# Substitutions in a minibinder against a PilZ domain-containing protein

The target was a PilZ domain-containing protein from Croceibacterium.

Target sequence: MTLLVIRSNKRFAVRRSVTLRGGPPRRRGGLMIELSVEGCRISNADSNAYTVEQEVTVELDGGEKLPGFVRWAHDGFVGVRFASALRHVELANLLEVSRPPEYRVAVA

Starting binder: SESLMEPWFDGDMSREEAREYLEDELEDYQEWAEEFEGELAEDYARLYNFAKRVGDAYLKQLEQ

In silico complex, binder last:
Amino acid sequence: MTLLVIRSNKRFAVRRSVTLRGGPPRRRGGLMIELSVEGCRISNADSNAYTVEQEVTVELDGGEKLPGFVRWAHDGFVGVRFASALRHVELANLLEVSRPPEYRVAVA
Amino acid sequence: SESLMEPWFDGDMSREEAREYLEDELEDYQEWAEEFEGELAEDYARLYNFAKRVGDAYLKQLEQ
């Protein structure tokens, strides 16, 4: 395996309320809308309050805590790279409880 | 600016690698914007536009 990171880093659509610990005391909230083993993307955030490389912890409303670093923040979005990549089991568990309500299912 | 370029392209990514990464990302956001409804679909559409703007600028910079 020669370029594993690019070929294995599948992104998933999710919908989960989160708190970005490390952000401003009153506006740490957001909505996680994308998840992969390497990181996540959060909408509805006070993106102006975050800087690149800032240490944060993504706290999901179920109590899960995912430490990481801000990679970018713009226009209400915050991109976070996890401090340690998730194991496949951890990702699978998070996806089970974080999927958006009702993916459209292709029905012929 | 340099801060806007870094989120998608960490390190020295070749032009072909960056193009493939951007194409995959844009395809995901486009599909999700069409698959979901409401605010979630709007968020993915905004992410598509942001990723395209930053990614296109980065790829253009690599051509120079």

All structures and binding effects described here were predicted by computation, and none was measured in a laboratory.

## Round 1: E35I+L47I

E35I+L47I ranked lower than the starting design. In the binder's third helix, L47 had rested against target I33 and F77, whereas I47 met R41 and F77. Position 35, in the second helix, only grazed the target either way. The binder shifted, losing its E25 salt bridge to target R41 and its F50 contact with target W72. Isoleucine branches closer to the backbone than leucine and may have fitted less well, but the two substitutions were not separated.

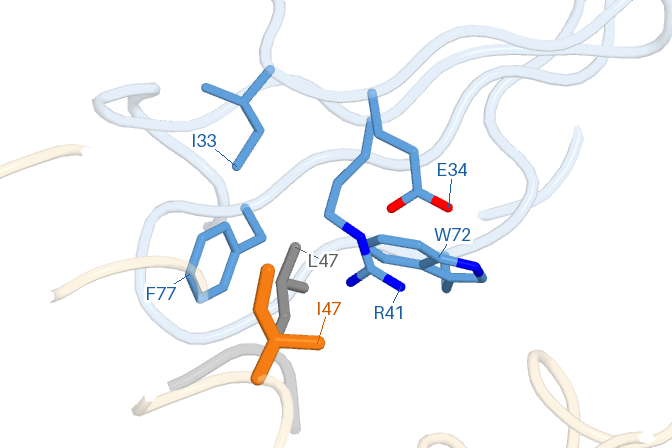
L47I near target I33, E34, R41, W72 and F77, with the old side chain gray, the new one orange and target residues blue. Here and below, any dashes link polar atoms that lie close in one sampled model; the text goes by what most predictions agree on, which may be fewer bonds.

## Round 2: E20R

E20R was predicted to be harmless, though no better, so the starting design remained the current lead. Neither side chain at this second-helix position made lasting contact with the target, which probably explains why a charge reversal mattered so little.

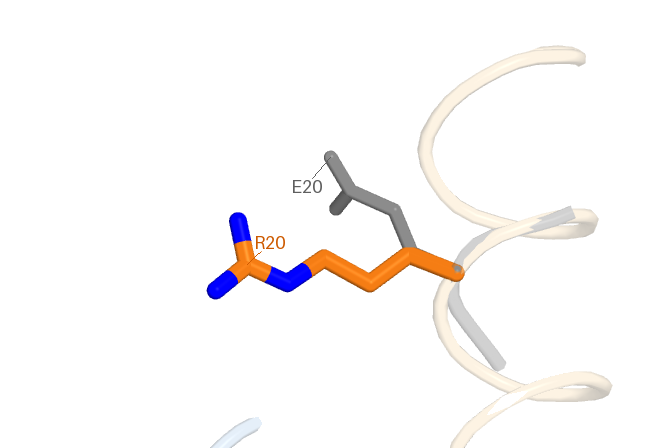
E20R, with no target residue close enough to be drawn.

## Round 3: D10P

D10P left the ranking about where it was and was not kept. Binder D10, in the loop after the first helix, had formed a salt bridge with target R81, while proline merely brushed target N9 and E38. Binder D24 gained a salt bridge to target R11, so either the original pair was dispensable or the new one compensated.

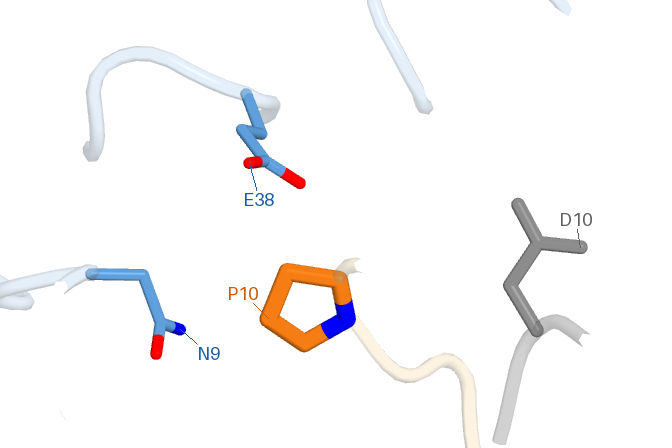
D10P near target N9 and E38, with the old binder laid onto the new pose.

## Round 4: W8F

W8F was expected to enhance affinity and became the current lead. W8, in the binder's first helix, had leaned against target W72, yet the smaller F8 held no consistent contact in this model. The contacts therefore did not explain the gain. One possibility is that a smaller ring was easier to accommodate.

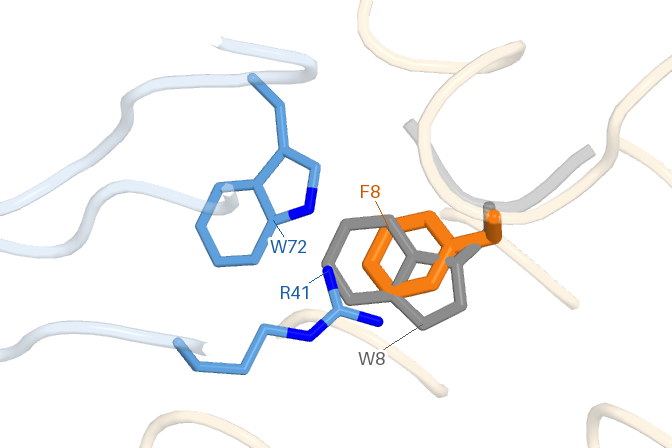
W8F near target R41 and W72.

## Round 5: P7A+E25R

P7A+E25R ranked level with the current lead and was set aside. Binder P7 had nestled against target R71 and W72, which alanine scarcely reached. In the second helix, E25 had paired with target R41 while sitting uncomfortably near target E34. R25 reversed the arrangement, pairing with E34 but approaching the positive R11 and R41. With both charges present on this patch, either sign seemed to bring an attraction and a repulsion together.

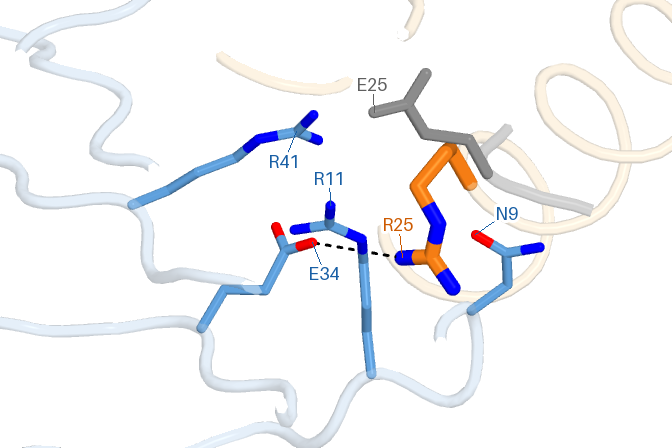
E25R near target N9, R11, E34 and R41.

## Round 6: F36Y

Predicted affinity was essentially unchanged by F36Y, which was not adopted. In the loop after the binder's second helix, F36 had touched target A13, P100 and Y103. Tyrosine kept the first two and exchanged Y103 for E102. The shared ring apparently did the work, with no evident benefit from the hydroxyl.

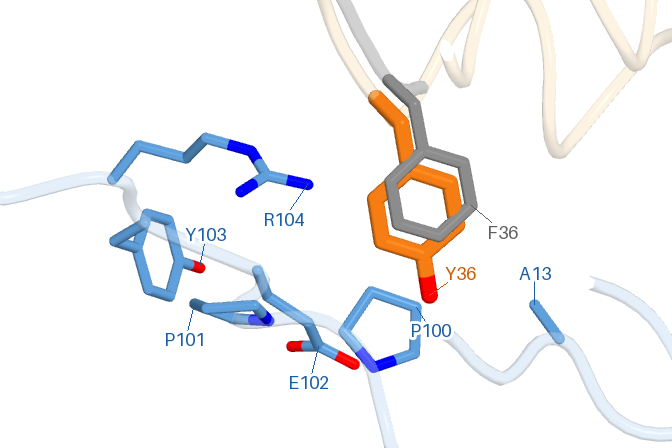
F36Y near target A13, P100, P101, E102, Y103 and R104.

## Round 7: L4K+Y29A+Y44A+F50L

L4K+Y29A+Y44A+F50L ranked far lower, and no reliable bound arrangement emerged. Binder Y29 had hydrogen-bonded to target E34, while binder Y44 had covered target A13 and I33 and bonded to the I33 backbone. Binder F50 had lain against target W72 and H74, and L4 had only skimmed W72 and A73. Alanine offers neither a tyrosine's broad surface nor its hydroxyl, making those two losses plausible causes, although none of the four was isolated.

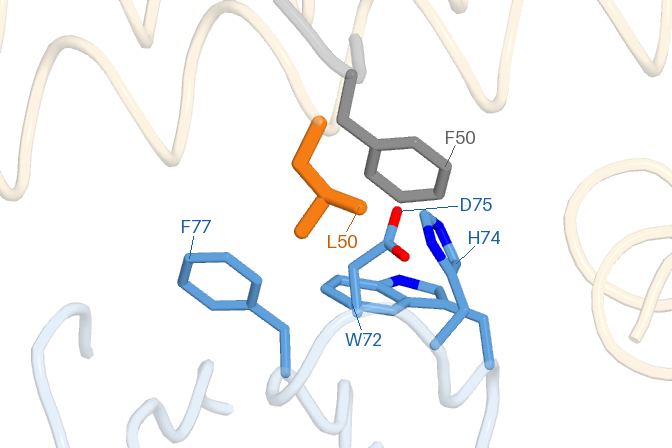
F50L near target W72, H74, D75 and F77.

## Round 8: E34W+E39M+L40P+F50S

E34W+E39M+L40P+F50S was predicted to be very harmful, leaving the binder without a dependable placement. Binder E34 had made a backbone hydrogen bond to target R104, and E39 had hardly reached target N44. Binder L40 had supplied nonpolar contact with target I33 and P100, as F50 had with W72 and H74. Proline could have disturbed the third helix near its start, and serine would offer the target's rings little surface, but the blame could not be divided.

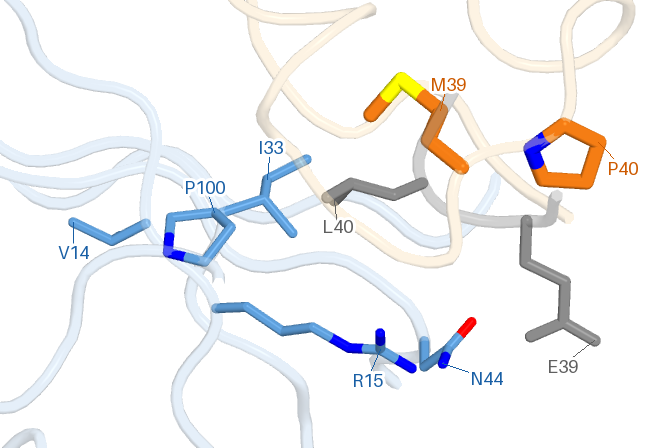
L40P and E39M near target V14, R15, I33, N44 and P100, with the variant laid onto the earlier design's pose.

## Round 9: E35D+L47Y

E35D+L47Y was expected to reduce affinity. Binder L47 had contacted target F77, and tyrosine extended this to W72 and R41, including a hydrogen bond to R41. Meanwhile, D35 lost the backbone hydrogen bond that E35 had made with target R104. Binder P7, D43 and R46 also lost interactions with target W72, F77 and D75, respectively. The larger ring may have won its contacts at its neighbors' expense, though E35D could also have contributed.

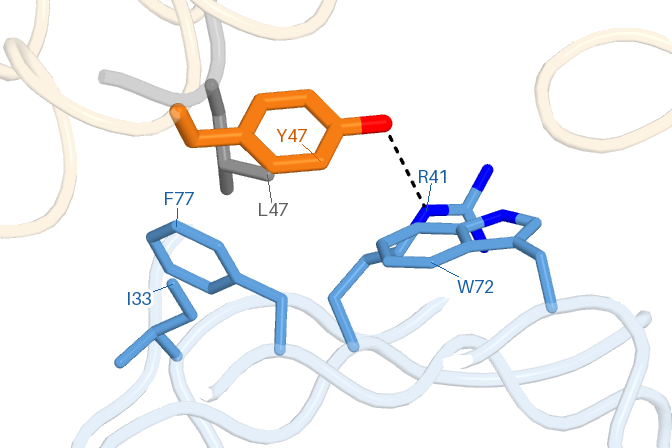
L47Y near target I33, R41, W72 and F77.

## Round 10: E35F+Y44I

With E35F+Y44I, the ranking fell sharply and the complex could not be modelled with confidence. Binder E35 had shared a backbone hydrogen bond with target R104, and binder Y44 had both covered target I33 and bonded to its backbone. Isoleucine is nonpolar but lacks tyrosine's reach and hydroxyl. This second setback involving Y44 suggested that it mattered, although it again changed in company.

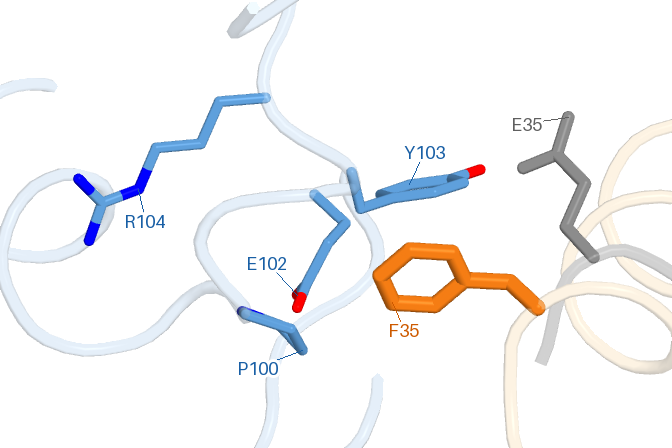
E35F near target P100, E102, Y103 and R104.

## Round 11: L47K

L47K alone was predicted to be strongly harmful, and no convincing binding position was found. The binder's leucine had sat against target F77. Lysine would put a positive charge on that nonpolar surface, near target R41, where shedding water would probably be costly. Together with the isoleucine and tyrosine variants, this pointed to a site sensitive to both shape and polarity.

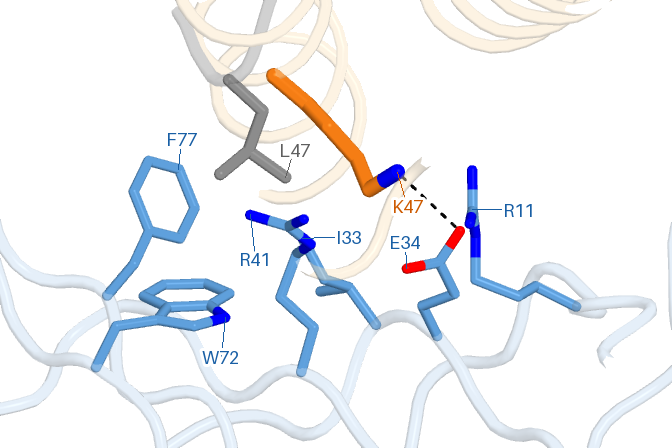
L47K near target R11, I33, E34, R41, W72 and F77.

## Round 12: P7G+E20R+E25S+N49D

P7G+E20R+E25S+N49D ranked higher and took over as the current lead, retaining F8. Binder S25 hydrogen-bonded to target R11, giving up glutamate's salt bridge with target R41 but also its repulsion from target E34. Binder Y21 gained a hydrogen bond to R41. G7 only grazed target R71 and W72, and positions 20 and 49 stayed out of regular contact.

A small, neutral side chain may have suited this mixed-charge patch better than glutamate or arginine. Still, no substitution could take sole credit, and E20R had made no difference alone.

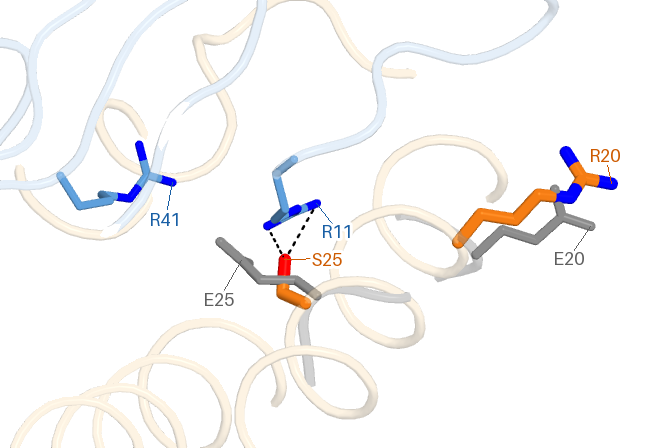
E25S and E20R, with target R11 and R41.

## Round 13: E37G

E37G came out about even with the current lead and was not carried forward. The binder's loop glutamate had made only glancing contact with target E102, and glycine did likewise with Y103. This side chain appeared to contribute little.

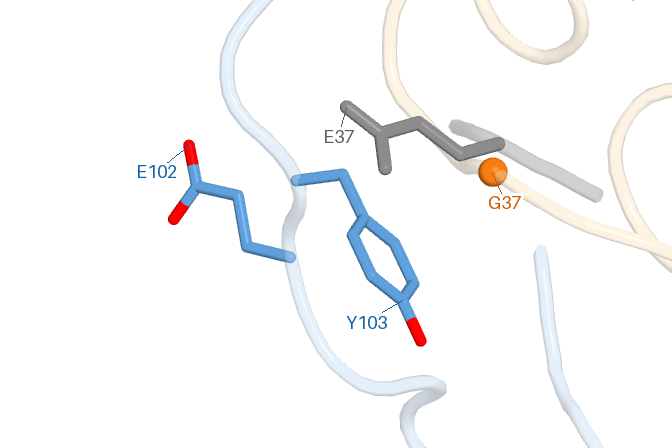
E37G near target E102 and Y103.

## Round 14: G7P+F8W+R20E+S25E

G7P+F8W+R20E+S25E was expected to reduce affinity substantially. It restored the starting sequence except for D49, and the binder moved on the target. In the current lead, F8 had settled against target R41 and W72, but W8 found no stable partner, nor did P7 or E20. Binder E25 regained its salt bridge to target R41 in place of serine's hydrogen bond to R11. That bridge was evidently insufficient, and the result supported the earlier substitutions as a group.

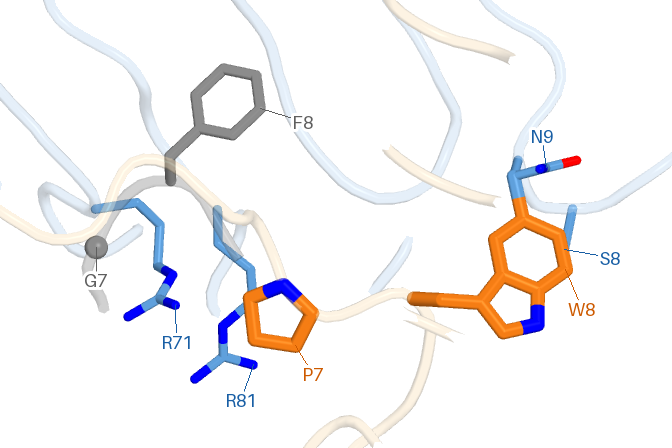
F8W and G7P near target S8, N9, R71 and R81, with the old binder laid onto the new pose.

## Round 15: A45S

A45S was predicted to be neither helpful nor harmful, so alanine stayed. This third-helix position did not engage the target with either residue, leaving the added hydroxyl no apparent role at the interface.

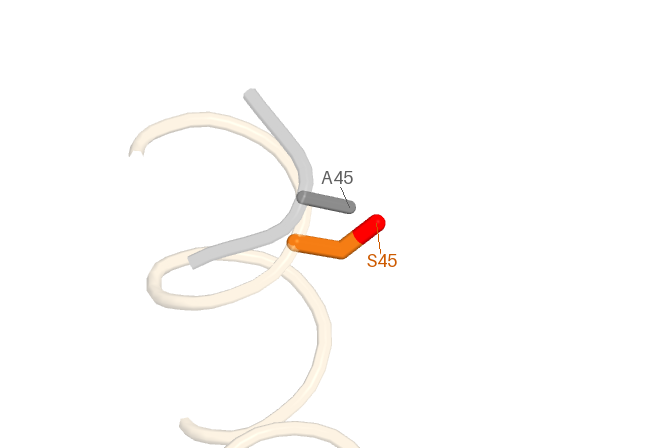
A45S, with no target residue near enough to be shown.

## Round 16: F36A+F50D

F36A+F50D ranked below the current lead. Binder A36 lost the ring's contacts with target A13, P100 and Y103. Binder D50 left target W72 and H74 and lay beside target D75, bringing two negative charges together. The lost nonpolar surface and the added repulsion were both plausible causes.

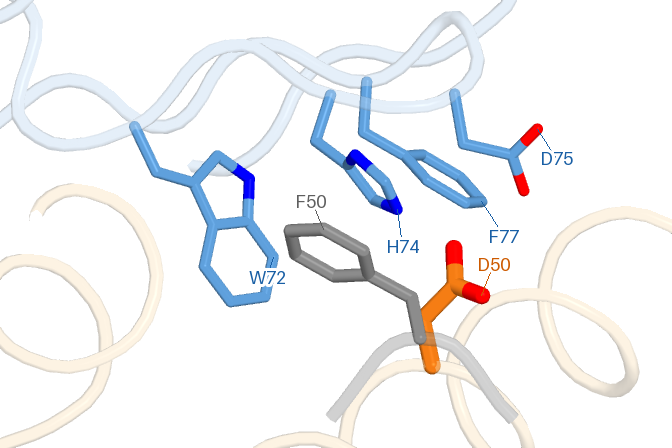
F50D near target W72, H74, D75 and F77.

## Round 17: D28N+F50L

D28N+F50L was predicted to be helpful and became the current lead. Binder L50 preserved the contacts with target W72 and H74, showing that these did not require a ring. In the second helix, N28 gave up aspartate's salt bridge and only brushed target R11, while binder Y21 gained a hydrogen bond to that arginine. Either substitution might have driven the gain. The result also made F50L a less likely culprit in round 7.

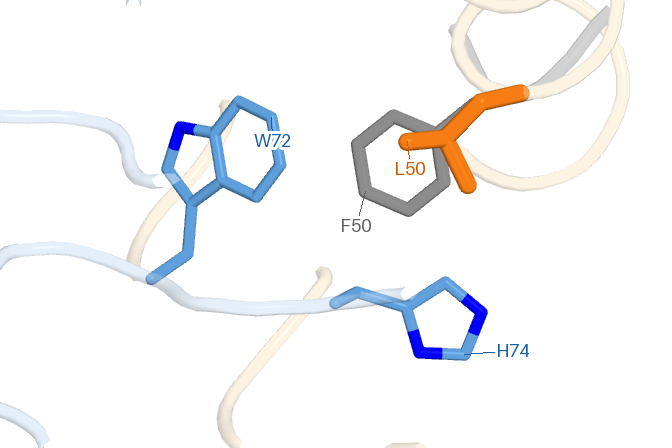
F50L near target W72 and H74.

## What the predictions favored

The round 17 design was the best overall. It carried P7G+W8F+E20R+E25S+D28N+N49D+F50L and ranked far above the starting design, with a confidently predicted interface.

Final binder: SESLMEGFFDGDMSREEARRYLEDSLENYQEWAEEFEGELAEDYARLYDLAKRVGDAYLKQLEQ

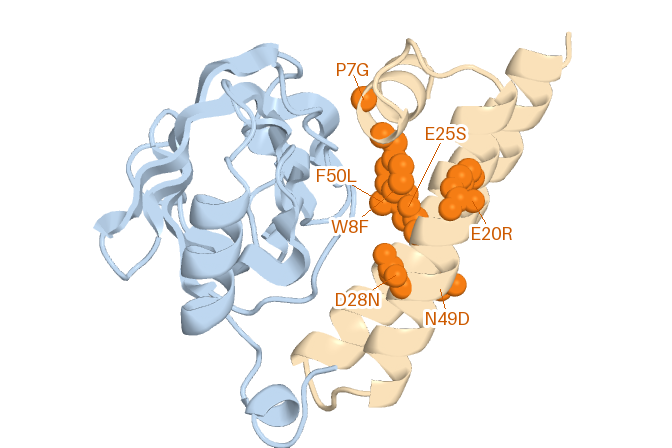
The whole final complex, with the target pale blue, the binder pale orange and side chains that differ from the start as orange spheres.

The predictions favored nonpolar cover for the target's strands. Binder L40 and Y44 met target I33, with Y44 also hydrogen-bonding to the V14 and I33 backbone, and binder L47 met target F77. Binder L4, F8 and L50 gathered around target W72. Leucine at 47 and phenylalanine over tryptophan at 8 had support from single substitutions, while the case for L40 and Y44 rested on combined ones.

Binder W32 and F36 supplied rings beside target A13, and tyrosine served about equally well at 36. Around target R11, E34 and R41, the models favored neutral hydrogen-bonding side chains, namely binder Y21, S25 and Y29. At the edges, binder D10 paired with target R71 and R81, and binder D43 and R46 hydrogen-bonded to target S43 and the D75 backbone. W32, Y21, D43 and R46 were never substituted, so their importance was inferred from contacts alone.

The tested changes at binder positions 20, 37 and 45 made little difference on their own. The clearest thing to avoid was lysine at 47. Combined substitutions also argued against proline at 40, serine or aspartate at 50, alanine at 36 and removing the tyrosine at 29 or 44. Overall, the predictions favored well-fitting nonpolar side chains on the target's strands and neutral hydrogen bonds where its charges were mixed.